# Mutating a minibinder against a Cupriavidus CPCC protein

The target is a cysteine-rich CPCC domain-containing protein from Cupriavidus.

Target sequence: MAAFSWEPPVCDRAEENAPIGEIGVGNNGIKTHMKCQCDCCDYFTLDTKGHWEICPVCFWEDEAWGLNKPDHESGANHGLTLRQARENFARLGASSARWLQHVLPAEARGRFPQAARTL

Starting binder sequence: MKKYRLIIEVEKEDQQSTFMRGGNKLAKYGIEFEMRKFKDYEEMRKYMAKSDEPIWFIVNEKDLDKALEIIKKTIEKKVKKDKYKIKLEKVLN

In silico complex, binder last:
């Protein structure tokens, strides 16, 4: 049962860049294992986009508008904007200083692909 | 037939996150529940920014223990145990 009357967007970038040969194969290495890219840290960590998942790398809580509204204050992230969160990650390694005890340190992030983007 | 309202008290800054993640987790685990309905995401965001009301979910009595477990784990991902409360109210239908 869906929790809400509206539908969040699908993971466009991850689906567009799905590795060749994963379509139609079992569960292993399949499109269903493709992670969506976190808007804050650019690591591919999320199972689904726009479902308010918390990124394990930077601890940003994912929202539907992503990079399109970088100065929108996020109620899910205590009023931070995405622009502020990306600056925090670059400086601190976390979306906010309050999550420093929850994030993955730089040496542990290698298990996730990353593709740097700019606002 | 018998239903309970789980009333969740968190600081205002945590309300939106708890509402959205709580609803998604209950749905993911197949729990039948009710929650405050909104026309769209923007209406929900505006409500959470202004409202002083605690968030709530209504579940069937048969699912109460499991729903509580799911909701507690969901809240505690971001909120320390001493910073939230869950109150139970029996719902008369």
């Amino acid at each position: 049962m869906a929790a809400f009357s509206w539908e969040p967007p699908v993971c466009d970038r991850a689906e567009e860049n799905a590795p060749i040969g994963e379509i139609g194969v079992g569960n292993n290495g399949i499109k269903t294992h493709m992670k969506c890219q976190c808007d804050c840290c650019d690591y591919f960590t999320l199972d689904t986009k726009g479902h308010w998942e918390i990124c394990p790398v930077c601890f940003w809580e994912d929202e539907a508008w992503g990079l399109n509204k970088p100065d929108h204050e996020s109620g899910a992230n205590h009023g931070l904007t995405l622009r502020q969160a990306r600056e925090n990650f670059a400086r601190l390694g976390a979306s906010s200083a309050r999550w420093l005890q929850h994030v993955l340190p730089a040496e542990a992030r290698g298990r996730f692909p990353q593709a740097a983007r700019t606002l | 037939m018998k239903k309970y309202r789980l009333i969740i008290e968190v600081e205002k800054e945590d309300q939106q996150s708890t509402f959205m993640r709580g609803g998604n987790k209950l749905a993911k685990y197949g729990i039948e529940f009710e929650m405050r309905k909104f026309k769209d995401y923007e209406e929900m965001r505006k409500y959470m920014a202004k409202s002083d009301e605690p968030i709530w979910f209504i579940v069937n009595e048969k699912d109460l223990d499991k729903a509580l477990e799911i909701i507690k784990k969901t809240i505690e991902k971001k909120v320390k145990k001493d910073k939230y409360k869950i109150k139970l109210e029996k719902v008369l239908n």

All structures and binding changes here are computer predictions, not laboratory measurements.

## R21Q

Would R21Q strengthen how the binder grips the target?

No, the predicted grip is far weaker. R21, in the binder's first helix, lies against target W52, I54 and E61 and forms a salt bridge with E61. Glutamine hydrogen-bonds to E61 and the W52 backbone, but loses the charge pairing and the packing on W52. The site seems to need arginine's long side chain and flat, charged tip.

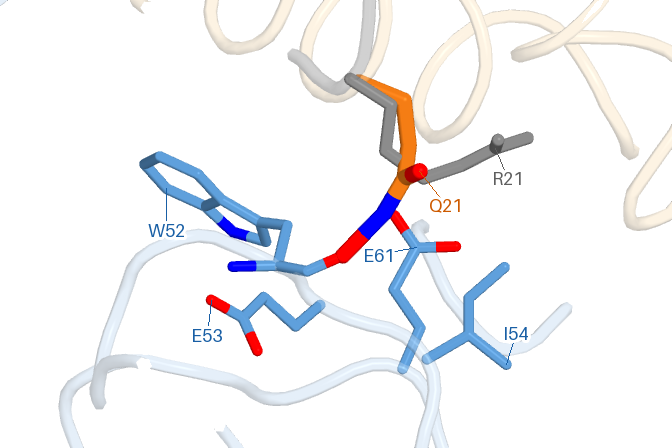
R21Q beside target W52, E53, I54 and E61, with the old side chain gray, the new one orange and target residues blue. The close-ups each come from a single predicted structure, whose polar contacts are dashed; the description keeps to bonds found in a majority of the models.

## Y41F

What is the call on Y41F: keep, cut, or indifferent?

Indifferent; predicted binding is flat. In the binder's second helix, Y41 nestles against target W6, W52 and W65 and hydrogen-bonds to E63. Phenylalanine loses that bond but still meets the tryptophans, so the hydroxyl appears dispensable. The baseline keeps tyrosine.

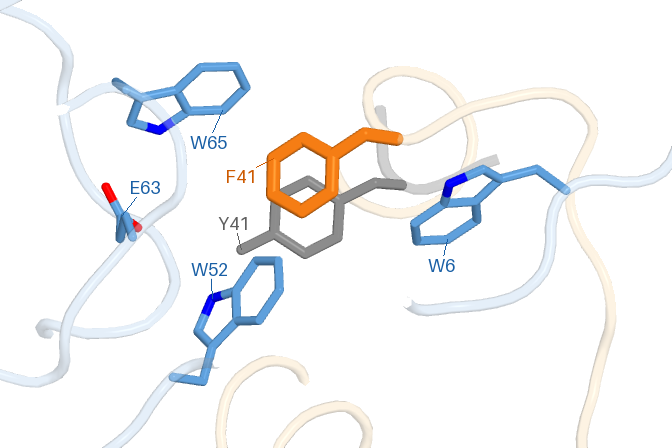
Y41F with target W6, W52, E63 and W65.

## I71A

Is I71A an upgrade?

No, it is predicted to be a sidegrade. Neither residue at this position in the binder's third helix makes lasting contact with the target. Binder K77 gains contact with target F59, to no evident benefit.

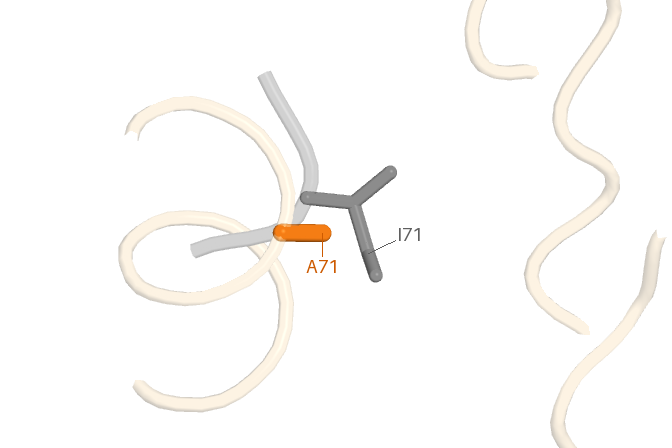
I71A, with no target residue near enough to draw.

## D40A

Consider D40A. Does it raise, lower, or preserve binding?

It is expected to preserve it. Binder loop residue D40 only grazes target W6; in the mutant the pose shifts, and alanine brushes target N17, A18 and I20. Binder Q16 and K77 gain contacts with target E63 and F59 respectively, while binder M35 leaves target F4. The baseline stays unchanged.

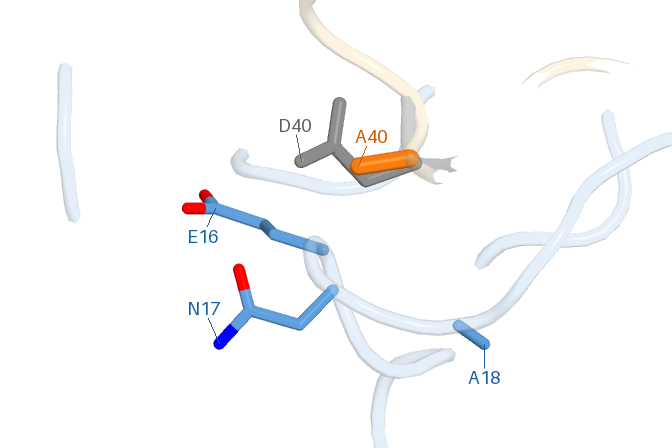
D40A near target E16, N17 and A18, with the old binder laid onto the new pose.

## F38L

Would F38L likely compromise the binder's hold?

Unlikely; the modelled hold tightens, and this mutant becomes the baseline. The backbone of binder loop residue F38 hydrogen-bonds to target S5, whereas leucine merely skims S5 and W6. Binder K77 picks up target F59, but it also does so in I71A and D40A without helping. The contacts leave this gain unexplained.

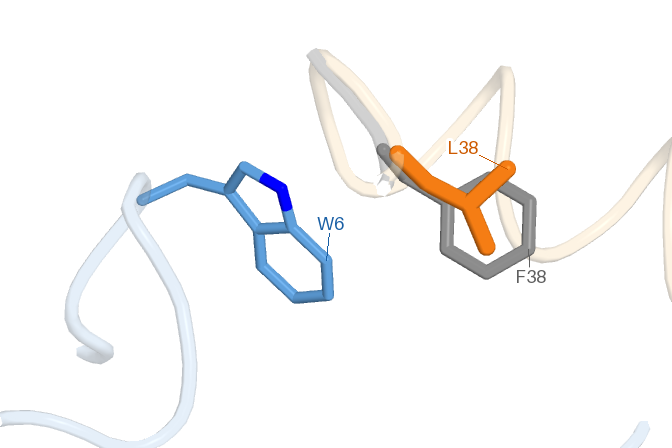
F38L beside target W6.

## Y41G

Would Y41G strengthen the grip of the F38L baseline?

No, it weakens the predicted grip. In this baseline, binder Y41 rests on target W6 and W65 and hydrogen-bonds to E63; glycine holds none of these. The pose shifts, binder M44 leaves target W6, and binder R45 lets go of target H72. The missing ring is a likely cause, though glycine may also loosen the helix.

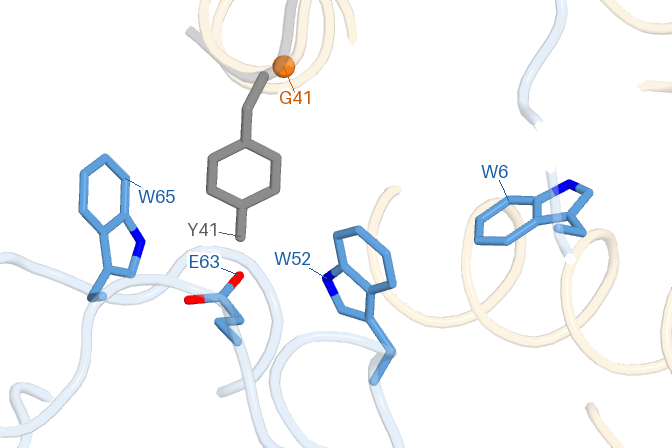
Y41G with target W6, W52, E63 and W65.

## S17Y

Keep, cut, or indifferent: where does S17Y fall?

Cut; predicted binding worsens sharply. S17, in the binder's first helix, hydrogen-bonds to target E61. With tyrosine there, no reliable bound arrangement emerges, so its contacts cannot be read. A bulky ring plausibly has no room where the small serine fits.

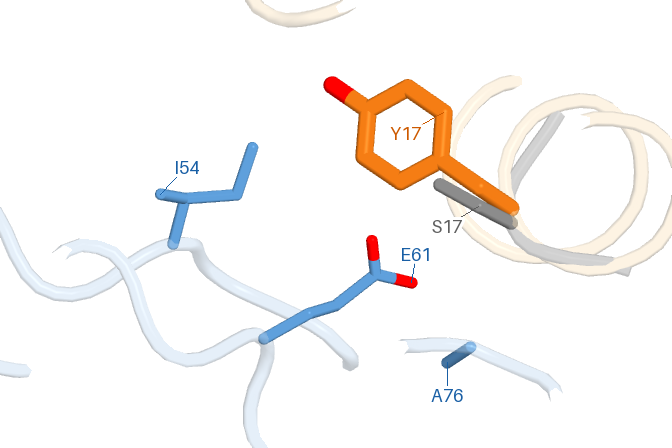
S17Y laid onto the baseline pose, with target I54, E61 and A76.

## S17E

Does S17E count as an upgrade?

No, it is a large predicted downgrade, again without a dependable model of the complex. Glutamate would replace the binder's hydrogen-bond donor with a negative charge beside target E61. Both replacements for S17 are larger than serine, so crowding may be the shared problem, with repulsion added here.

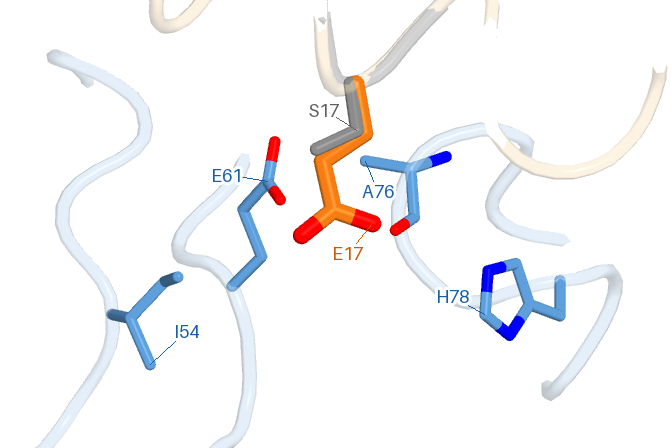
S17E laid onto the baseline pose, with target I54, E61, A76 and H78.

## Y41A

Does Y41A raise, lower, or preserve binding to the target?

It lowers computed binding. Alanine loses the tyrosine's contacts with target W6, W65 and E63. Binder M20 and M44 also come off target W6, and binder K77 off target F59. Since alanine suits a helix well and phenylalanine was tolerated, the loss of aromatic bulk is the likeliest explanation.

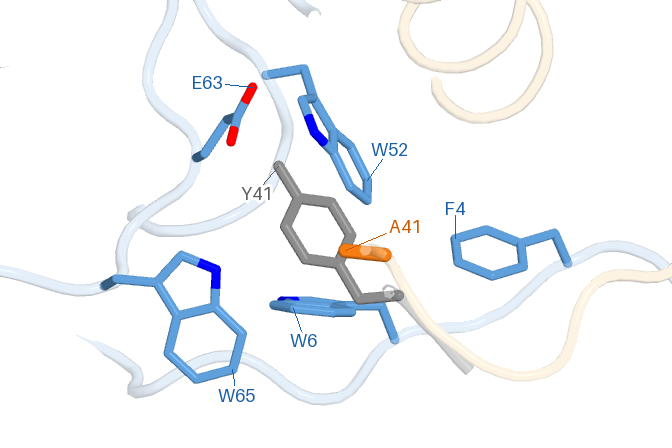
Y41A with target F4, W6, W52, E63 and W65.

## K78E

Is K78E likely to compromise the hold on the target?

Yes, severely, according to the prediction. K78, in the binder's third helix, runs along target I54 and W99, forms a salt bridge with E61 and hydrogen-bonds to the A76 backbone. The mutant cannot be placed on the target with confidence. Glutamate presumably turns the attraction to E61 into repulsion, and it cannot donate the hydrogen bond.

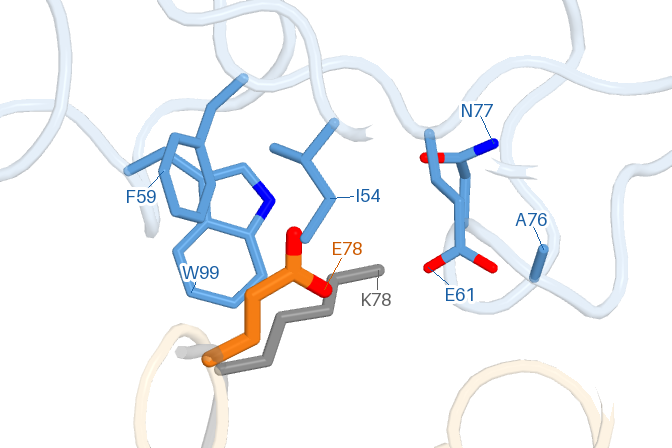
K78E laid onto the baseline pose, with target I54, F59, E61, A76, N77 and W99.

## M20I

Would M20I give the binder a stronger grip?

No, the modelled grip weakens. From the binder's first helix, M20 reaches into an aromatic patch of target F4, W6 and W52. Isoleucine keeps F4 and W52 but misses W6. Both residues are hydrophobic, so methionine's longer, more flexible chain probably makes the difference.

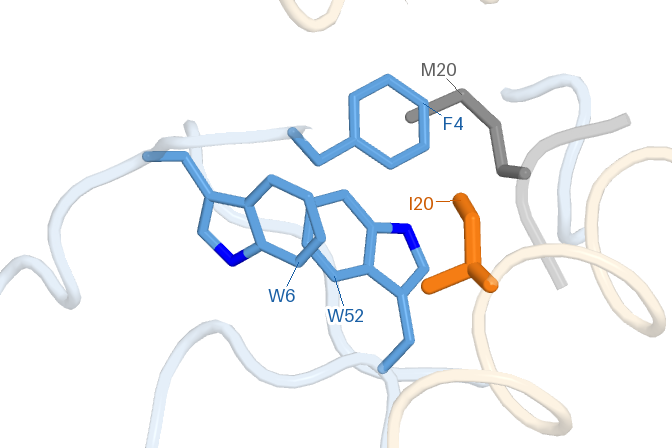
M20I with target F4, W6 and W52.

## Q16E

What is the call on Q16E: keep, cut, or indifferent?

Keep; predicted binding improves, making F38L+Q16E the baseline. Q16, in the binder's first helix, rests on target G75. Glutamate retains that contact, adds packing on A76, and hydrogen-bonds to W52 and the A76 backbone. Elsewhere, binder Y41 gains a hydrogen bond to target H72, while binder R45 stops packing against it. A carboxylate is a good hydrogen-bond acceptor, and the new bonds seem to outweigh the nearby negative charge of target E63.

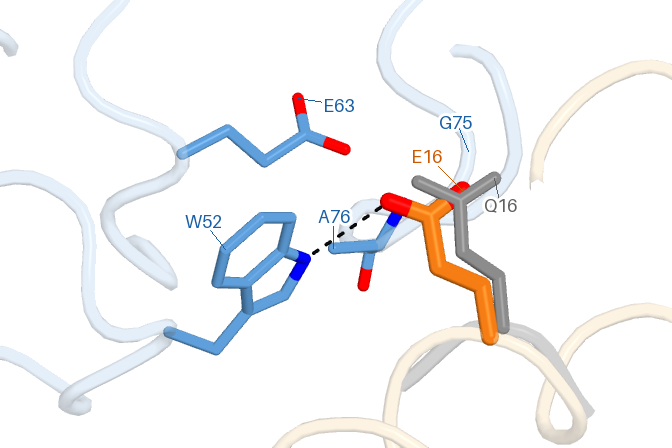
Q16E with target W52, E63, G75 and A76.

## K37Q

Is K37Q an upgrade on that baseline?

No, more of a sidegrade in the prediction, so lysine stays. This binder loop position has no persistent contact with the target in either form. The bond from binder Y41 to target H72 disappears at no clear cost, suggesting that it contributes little.

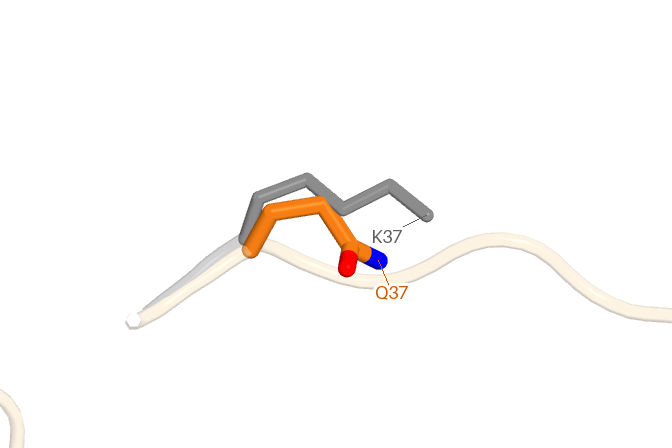
K37Q, with no target residue within drawing range.

## R21K

Consider R21K. Is binding raised, lowered, or preserved?

Predicted binding is greatly lowered, and no trustworthy docked structure results. Lysine keeps the binder's positive charge, so charge alone appears insufficient. Arginine's broad guanidinium group can lie against an aromatic ring while donating several hydrogen bonds, which may let it serve target W52 and E61 together.

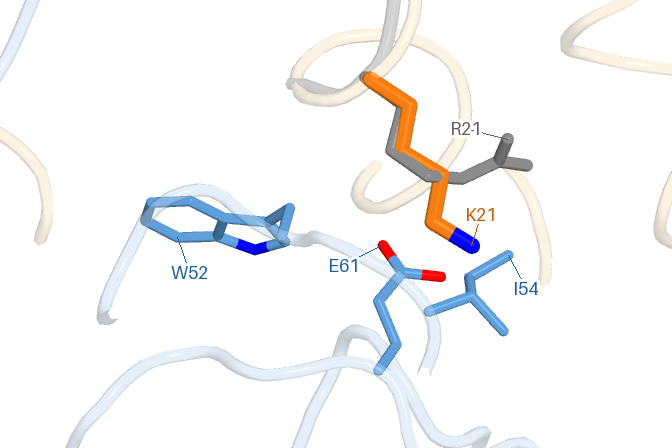
R21K laid onto the baseline pose, with target W52, I54 and E61.

## K50E

Would K50E be likely to compromise the hold?

Unlikely; the predicted hold stays about the same, and the mutation is not carried forward. Neither residue at this spot in the binder's second helix engages the target steadily, which probably explains why reversing the charge is tolerated. Binder E16 loses its bond to the target A76 backbone without apparent penalty.

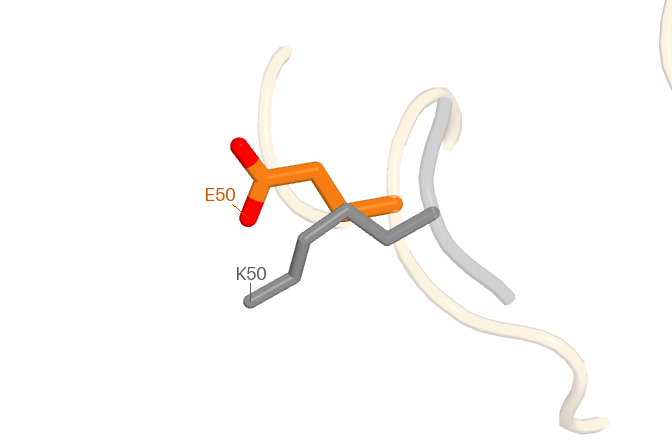
K50E, with no target residue close enough to show.

## R21P

Would R21P strengthen the grip on the target?

No, the computed grip is much weaker, and the binder's placement becomes uncertain. Proline offers neither arginine's charge for target E61 nor its reach toward W52 and I54. Lacking a backbone NH, it may also distort the binder's first helix.

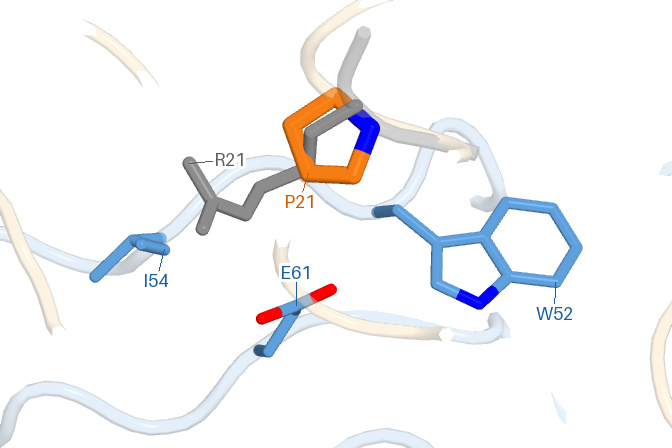
R21P laid onto the baseline pose, with target W52, I54 and E61.

## E16R

And E16R: keep, cut, or indifferent?

Cut; predicted binding falls steeply. Arginine only brushes target G75, giving up the glutamate's hydrogen bonds to W52 and A76. Binder Y41 and R45 also lose bonds to target H72 and the E73 backbone, respectively. Despite the acidic target E63 nearby, this site seems to prefer a shorter side chain that accepts hydrogen bonds.

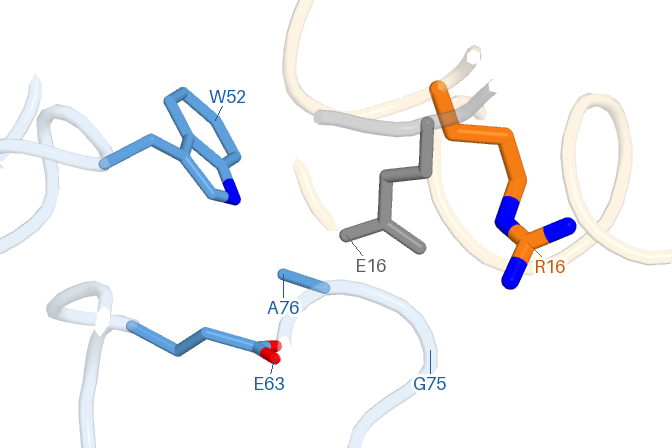
E16R with target W52, E63, G75 and A76.

## The resulting design

The best design overall is F38L+Q16E, with a confidently modelled interface and better predicted binding than the starting binder.

Final binder sequence: MKKYRLIIEVEKEDQESTFMRGGNKLAKYGIEFEMRKLKDYEEMRKYMAKSDEPIWFIVNEKDLDKALEIIKKTIEKKVKKDKYKIKLEKVLN

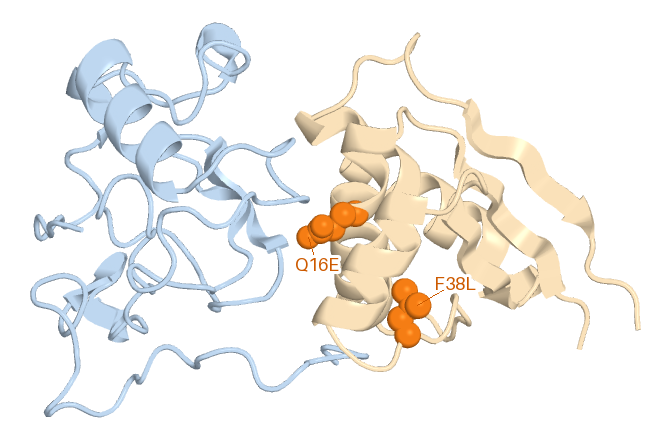
The final complex, with the target pale blue, the binder pale orange and the side chains changed by F38L+Q16E as orange spheres.

## What does this target want from a binder?

The predictions favor a precise set of partners around target E61: arginine at binder position 21, a small serine at 17 and lysine at 78. Every replacement tried at these positions is predicted to bind far worse, even lysine for arginine. Bulk at 17 and negative charge at 17 or 78 are best avoided.

Against the target's aromatic residues F4, W6, W52 and W65, the predictions favor a long, flexible methionine at binder position 20 and a ring at 41, either tyrosine or phenylalanine. Shortening these side chains costs packing and predicted binding.

At binder position 16, facing target W52, G75 and A76, glutamate is favored over glutamine and strongly over arginine. Leucine is favored over phenylalanine at 38, for reasons that remain unclear. Binder positions 37, 40, 50 and 71 make little or no contact and tolerate the mutations tried. Binder E13, D14, N24 and R45 also touch the target, but their preferences are untested.